The target is a bacterial ribbon-helix-helix domain-containing protein: MEKRSVSLAGHRTSVALEPEFWQAIDEIAAERGVSLAGLIAEIDRSRDETNLASALRLMVLARYRPSPGTGD

The starting binder is an antibody Fv: VH: EVQLVQSGAEVKKPGESLKISCKGSGYTSTSAMIGWVRQMPGKGLEWMGIINPNSGFTRYSPSFQGQVTISADKSITTAYLQWSSLKASDTAMYYCARLQYIDDSLLLDLWGQGTLVTVSS VL: DIVMTQTPLSSPVTLGQPASISCRSSQSLLSDSGTNFLSWLQQRPGQPPRLLIYEASNRFSGVPDRFSGSGAGTDFTLKISRVEAEDVGVYYCMQDLQYPYTFGGGTKVEIK

Modelled complex:
Amino acid sequence: MEKRSVSLAGHRTSVALEPEFWQAIDEIAAERGVSLAGLIAEIDRSRDETNLASALRLMVLARYRPSPGTGD
Amino acid sequence: EVQLVQSGAEVKKPGESLKISCKGSGYTSTSAMIGWVRQMPGKGLEWMGIINPNSGFTRYSPSFQGQVTISADKSITTAYLQWSSLKASDTAMYYCARLQYIDDSLLLDLWGQGTLVTVSS
Amino acid sequence: DIVMTQTPLSSPVTLGQPASISCRSSQSLLSDSGTNFLSWLQQRPGQPPRLLIYEASNRFSGVPDRFSGSGAGTDFTLKISRVEAEDVGVYYCMQDLQYPYTFGGGTKVEIK
Repeated sequence: MEKRSVSLAGHRTSVALEPEFWQAIDEIAAERGVSLAGLIAEIDRSRDETNLASALRLMVLARYRPSPGTGD
Repeated sequence: EVQLVQSGAEVKKPGESLKISCKGSGYTSTSAMIGWVRQMPGKGLEWMGIINPNSGFTRYSPSFQGQVTISADKSITTAYLQWSSLKASDTAMYYCARLQYIDDSLLLDLWGQGTLVTVSS
Repeated sequence: DIVMTQTPLSSPVTLGQPASISCRSSQSLLSDSGTNFLSWLQQRPGQPPRLLIYEASNRFSGVPDRFSGSGAGTDFTLKISRVEAEDVGVYYCMQDLQYPYTFGGGTKVEIK
């Protein structure tokens, strides 16, 4: 488990994820051309009732599988 | 000690190919992304692009897309910058740098010593 | 791409006196989280760049406290409170809000 702190809406929040997930998240931020903190803030704002760590893991999972429910 | 060690200076002619390297050592647990930066003689710094050495993912600055190839060999912790056909305008110092997460940022906290590439007829 | 503009291009200073370098970005570097994604780099003659300041005002590890950064949004300043001989070099601002990362044109600090 690797812990990172990030500023969300003016408050520091800690998230613990497996290193492999952080590697994927860093890559997704780079793919989108945004800062890591910006990506995390976007996920934090758009998540439903899942906690932030779970929302981030689900984002990583979605990147690596087809999206059958998207209507694409 | 954590270091990025780059391959030695190169003197080439236009049209020749070249591959320069950036080898990480002393890494403990993470595959940090590696950025490449150009500095033309007497000029400032220019972002070229990044690579994730684990996955091979790359993102190029638009100015460099199609001009160079960034690659890596994760088995030896090495990133590469490569030209298929050098031009005189490629004469520059080339740096690699590590992107390390600190606070809210992925920061260029560690830089290689640079590789001077000279392309002349 | 975010354009970074530095002034002055050259800053000759007397040893022991302050130096001040300005950086302006073409768009705000202030993120939704309240962080300004602006870094300062130092490049001594014949050396690679090194990180001095990140997130506008945070000194990187090992950087002397005579270096300070300030500013927000589009306007940022690096100050050296008392220039020493080892501070000779070129200073660059850099934004890391979005890719591609972009640099200012550099400010040469030299002893007069």

Binder residues carry H: or L: for the heavy or light chain, numbered sequentially along each, and target residues have no prefix. All structures and shifts in binding described here are computed, not measured.

The site spans a helical face from Gln23 to Glu31, a loop and helix from Gly33 to Ala41, and strands carrying Ser7 and Arg12. At the start, CDR-H2 meets the acidic helical face, CDR-H3 reaches the strands, and the light chain covers the loop.

What happens to binding with H:Tyr101→Ser and L:Ser33→Trp? It is predicted to weaken. H:Tyr101 lies against Arg4 and Leu36 and hydrogen-bonds to the Ser5 backbone, while L:Ser33 touches Ser7. The mutant cannot be placed reliably, so losing one ring and crowding in another are both possible causes. The start remains the working design.

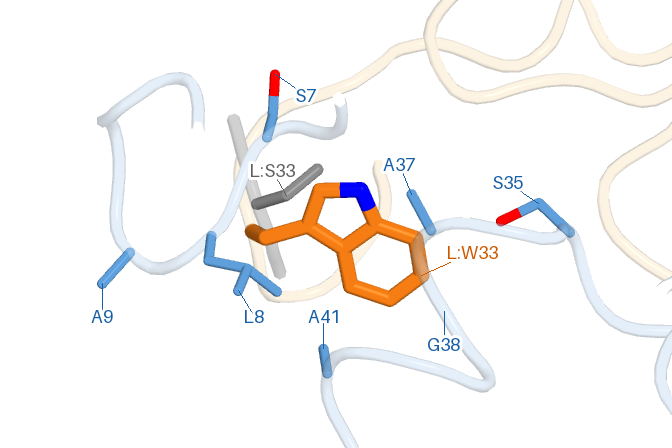
L:Ser33→Trp, with the old side chain gray, the new one orange, and target residues including Ser7 and Ala37 blue. These views use one predicted model apiece and draw its polar contacts as dashes; the text follows the consensus of the predictions, so the two can differ.

With H:Asp103→Gly and H:Ser105→Gly, would the binder hold on more firmly? Yes, the prediction is a firmer hold, and both changes are kept. Position H:103 only grazes Ser5 and Arg12 before and after, and H:105 has no lasting contact. Contacts don't explain the gain, though flexible glycines may help the intervening H:Asp104 settle against Ser7 and Arg12.

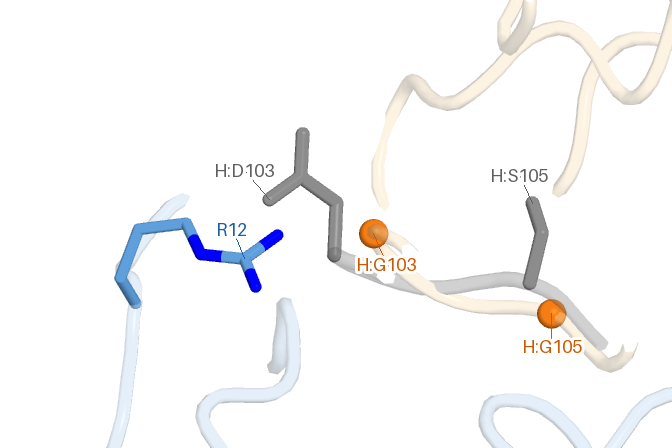
H:Asp103→Gly and H:Ser105→Gly, shown with Arg12.

Tighter or looser after H:Asn52→Thr? Tighter, as modelled, and it joins the working design. Asparagine hydrogen-bonds to Glu27 from CDR-H2; threonine keeps that bond and also rests against Gln23. Its hydroxyl and methyl group plausibly let one small residue supply both bonding and packing.

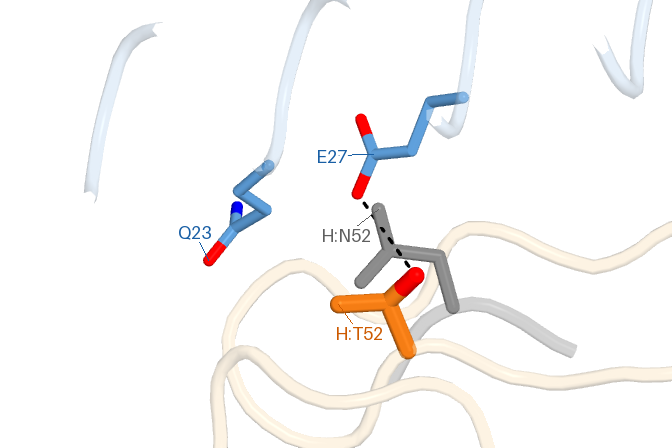
H:Asn52→Thr beside Gln23 and Glu27.

Would H:Met33→Arg with H:Arg59→Lys be a step backward or forward? A long step backward in predicted binding, so neither stays. H:Met33 lies against Asp26 and Glu27, while H:Arg59 bonds to the Ala30 backbone and touches Glu31. No trustworthy pose emerges for the mutant. Arginine may be too bulky at H:33 despite the nearby acids, or lysine may miss the backbone bond.

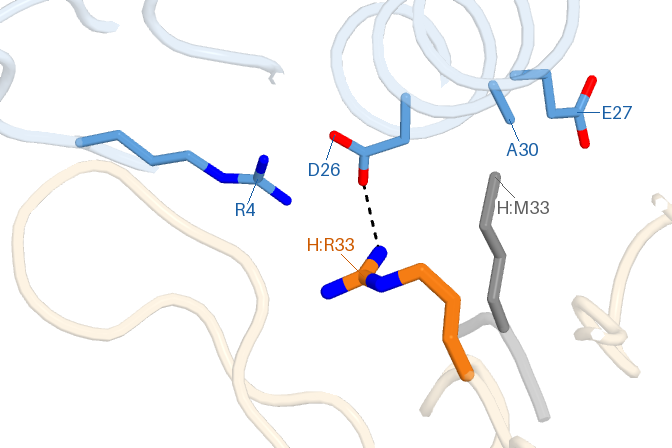
H:Met33→Arg with Arg4, Asp26, Glu27 and Ala30.

What consequence do H:Met33→Pro and L:Ser33→Thr have? Computed binding becomes stronger, and both carry forward. Proline meets Ala30 where methionine met Asp26 and Glu27, and L:33 trades Ser7 for Ala37. The binder shifts, with H:Thr52 switching its hydrogen bond to Glu31 and H:Asn54 bonding to Glu27. Compact side chains seem to suit these nonpolar alanines, but neither change can be credited alone.

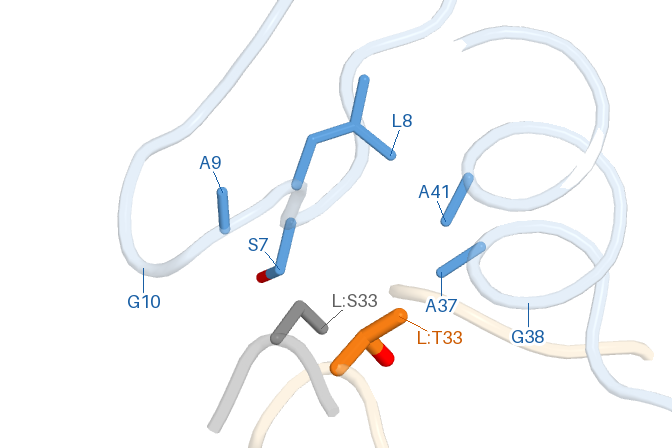
L:Ser33→Thr near Ser7, Gly10 and Ala37.

How does predicted affinity respond to H:Ser29→Phe and H:Leu107→His? It falls, and the pair is dropped. Neither position steadily touches the target in either form. Elsewhere, H:Thr30 and H:Ser55 gain hydrogen bonds to Gln23 and Glu27 respectively, while H:Asn54 loses its packing against Glu27. That doesn't account for the decline, which may arise within the antibody's own loops.

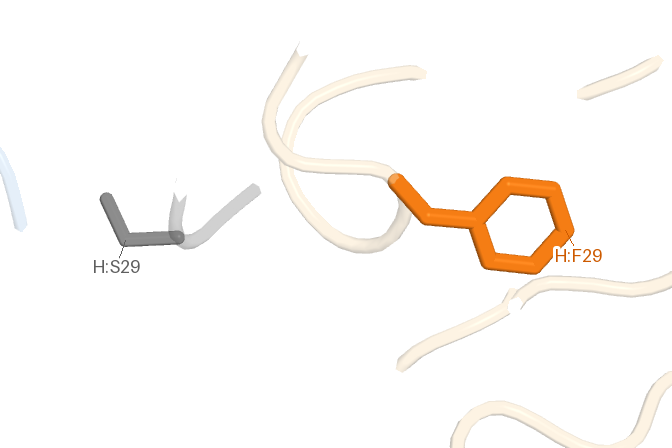
H:Ser29→Phe, with the old binder laid onto the new pose and no target residue close enough to draw.

What happens if we go with H:Asp109→Ile? Modelled binding gets weaker, so aspartate stays. Neither residue makes lasting contact, yet H:Tyr101 leaves Arg4 and Ser5 and picks up Asp26 and the Ala30 backbone, while H:Pro33 loses Ala30. The aspartate may help indirectly, by shaping the base of CDR-H3.

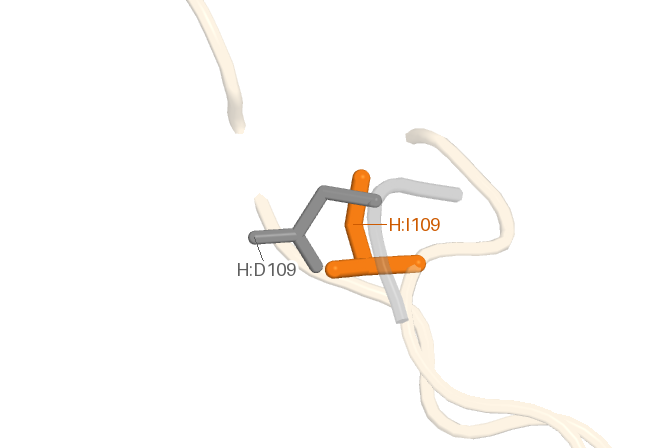
H:Asp109→Ile, with no target residue near enough to show.

Would H:Leu99→His and L:Asp96→Asn give a firmer hold? Yes, a firmer one is expected, and both enter the working design. H:99 gives up a faint touch on Ala30, and L:96 has no stable contact either way. H:Tyr101 loses Arg4 but gains packing against Asp26 and Ala29, plus a bond to the Ala29 backbone; H:Pro33 and H:Thr52 lose some packing. A better-seated tyrosine may be the reason, although a partly similar move accompanies the previous mutant's decline.

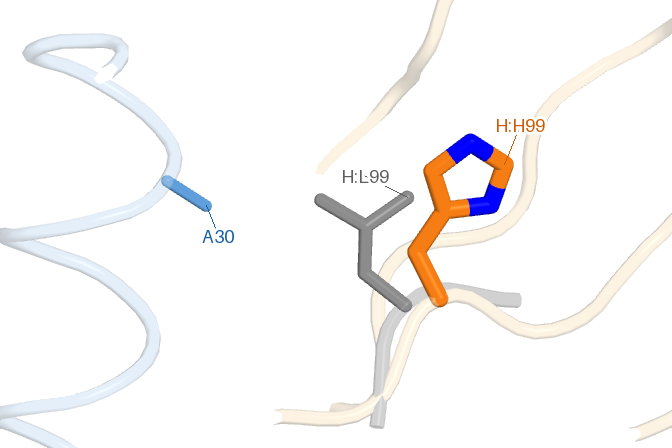
H:Leu99→His, shown with Ala30.

Is binding tighter or looser after H:Ser31→Tyr and H:Tyr101→Phe? Looser, by prediction, and neither is kept. Phenylalanine preserves the ring's packing but lacks the hydroxyl, and the bonds to the Ala29, Ala30 and Val34 backbone disappear. H:Tyr31 still touches Gln23 without serine's hydrogen bond, and H:Thr52 loses its bond to Glu31. Lost polar contacts are a likely cause, though either change could be responsible.

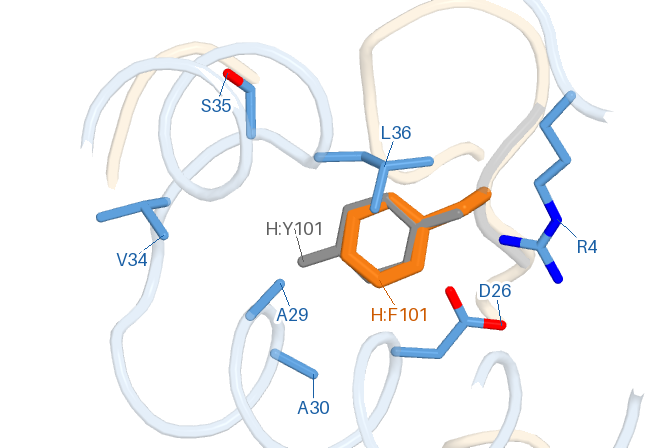
H:Tyr101→Phe among Asp26, Ala29, Ala30, Val34 and Leu36.

Would H:Arg59→Gln move the binder backward or forward? In predicted binding it is more like standing still, so arginine remains. By now H:Arg59 only brushes Glu31, and glutamine makes no regular contact. H:Asp104 loses its packing against Ser7 at little apparent cost. A positive charge at this edge seems dispensable.

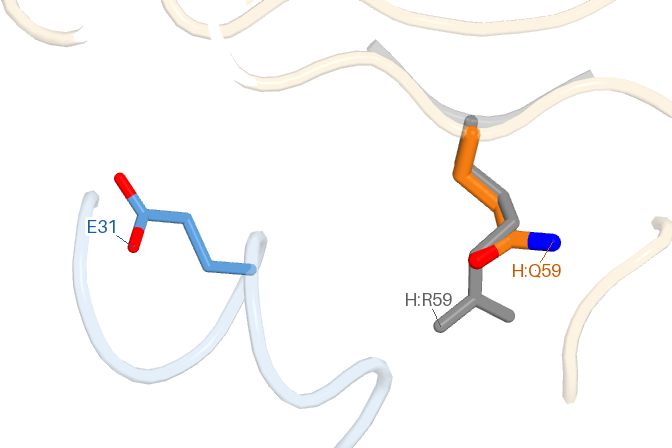
H:Arg59→Gln, shown with Glu31.

What do H:Thr52→Asn and L:Thr33→Ser do to binding? It is computed to become weaker, so both threonines stay. These changes restore starting residues. Asparagine leans on Glu27 instead of bonding to Glu31, and serine leaves Ala37 for Ser7 and a backbone bond with Gly10. This agrees with the earlier preference for threonine at H:52, without isolating the role of L:33.

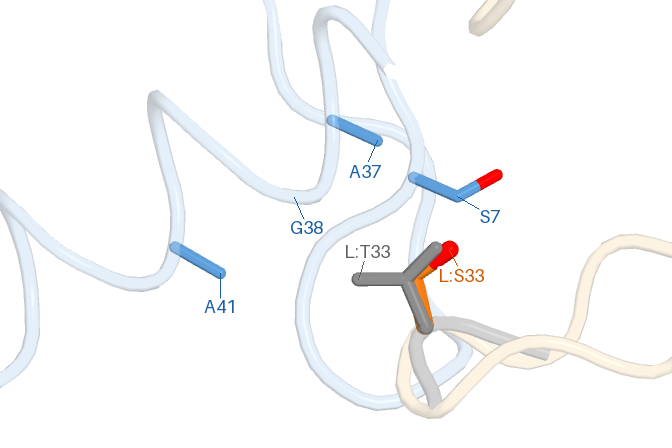
L:Thr33→Ser with Ser7, Ala37, Gly38 and Ala41.

Where does predicted affinity go with H:Gly103→Ala and L:Tyr99→Arg? It falls steeply, and the mutant is discarded. L:Tyr99 covers Ala30 and Gly33 and bonds to the Ala30 backbone, while H:Gly103 skims Ser5, Val6 and Leu36. The new arrangement is too uncertain to read. Arginine may replace the ring poorly over such small residues, or alanine may strain a turn that needs glycine.

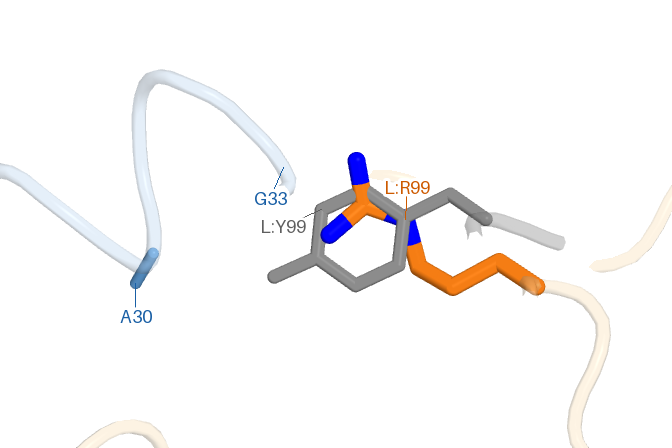
L:Tyr99→Arg beside Ala30 and Gly33.

What happens to binding with H:Ser31→Asn and H:Tyr101→Thr? It gets much weaker in the prediction, and the working design stands. Threonine bonds to Asp26 and touches Leu36, but forfeits tyrosine's wider packing and its bonds to the target backbone. Asparagine loses serine's bond and scarcely reaches Gln23 and Glu27. New packing elsewhere against Ala30 and Glu31 doesn't compensate, suggesting that threonine may be too small here.

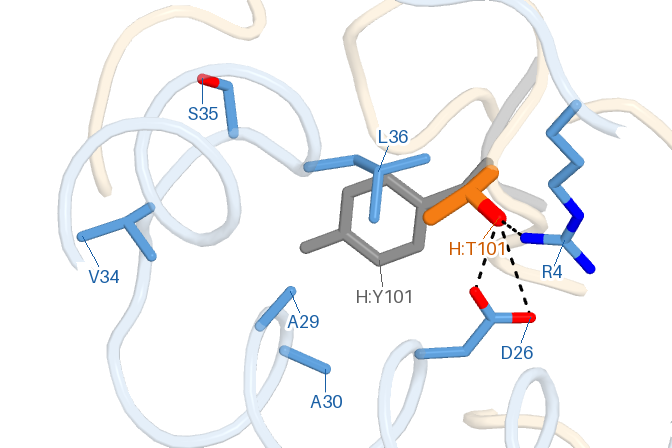
H:Tyr101→Thr among Asp26, Ala29, Ala30 and Leu36.

Given H:Thr52→His and H:Ser55→Pro, would the binder grip more firmly? No, the modelled grip is far less firm, and both are left behind. H:Thr52 and H:Ser55 each hydrogen-bond to Glu31, and the mutant has no dependable placement. Both hydroxyls are gone, histidine adds bulk and proline constrains the backbone, any of which could disrupt CDR-H2's fit around that acid.

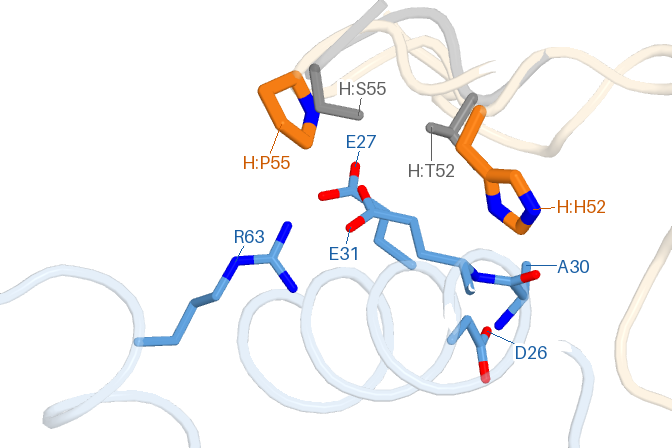
H:Thr52→His and H:Ser55→Pro, with the mutant laid onto the earlier design's pose near Glu27, Ala30 and Glu31.

Tighter or looser with H:Tyr101→Ile and H:Asp104→His? Far looser, as computed, so neither is adopted. H:Asp104 forms a salt bridge with Arg12, hydrogen-bonds to Ser7, and pairs its backbone with Leu36 and Ala37. No reliable complex emerges for the mutant. Histidine lacks the negative charge and isoleucine lacks tyrosine's ring and hydroxyl, so both CDR-H3 anchors are probably compromised.

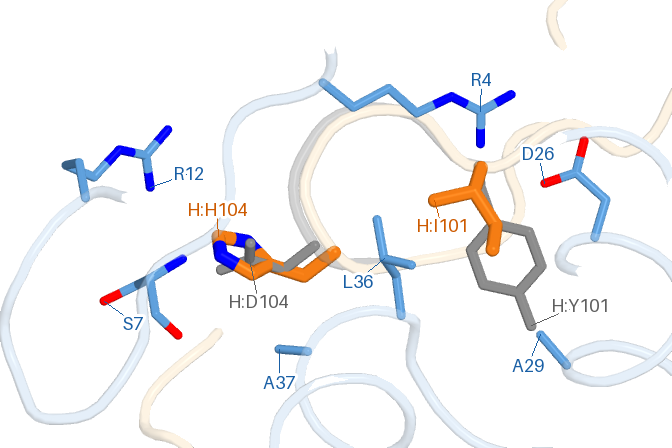
H:Tyr101→Ile and H:Asp104→His with Ser7, Arg12, Asp26 and Leu36.

The best design overall carries H:Met33→Pro, H:Asn52→Thr, H:Leu99→His, H:Asp103→Gly, H:Ser105→Gly, L:Ser33→Thr and L:Asp96→Asn. It is predicted to bind far better than the start, with a confidently modelled interface.

Its sequence is: VH: EVQLVQSGAEVKKPGESLKISCKGSGYTSTSAPIGWVRQMPGKGLEWMGIITPNSGFTRYSPSFQGQVTISADKSITTAYLQWSSLKASDTAMYYCARHQYIGDGLLLDLWGQGTLVTVSS VL: DIVMTQTPLSSPVTLGQPASISCRSSQSLLSDTGTNFLSWLQQRPGQPPRLLIYEASNRFSGVPDRFSGSGAGTDFTLKISRVEAEDVGVYYCMQNLQYPYTFGGGTKVEIK

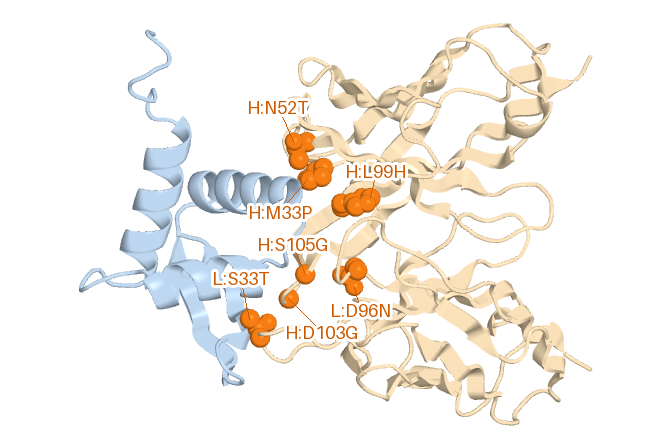
The final complex, with the target pale blue, the binder pale orange, and side chains that differ from the start as orange spheres.

The predictions favor a binder anchored by CDR-H3: tyrosine at H:101 to pack between Asp26 and Leu36 and bond to the target backbone, and aspartate at H:104, flanked by glycines, to meet Ser7 and Arg12. Along the helix they favor small polar residues, with H:Ser31 at Gln23, H:Asn54 at Glu27, and H:Thr52 and H:Ser55 at Glu31. The light chain supplies aromatic cover, L:Tyr99 over Ala30 and Gly33 and L:Phe37 over Ser35, with compact L:Thr33 against Ala37.

They disfavor a hydrophobic isoleucine in place of H:Asp109, even without direct contact. The other warnings come from paired changes and are less certain: avoid replacing H:Tyr101, H:Asp104 or L:Tyr99, and avoid bulky side chains at H:33, H:52 and L:33.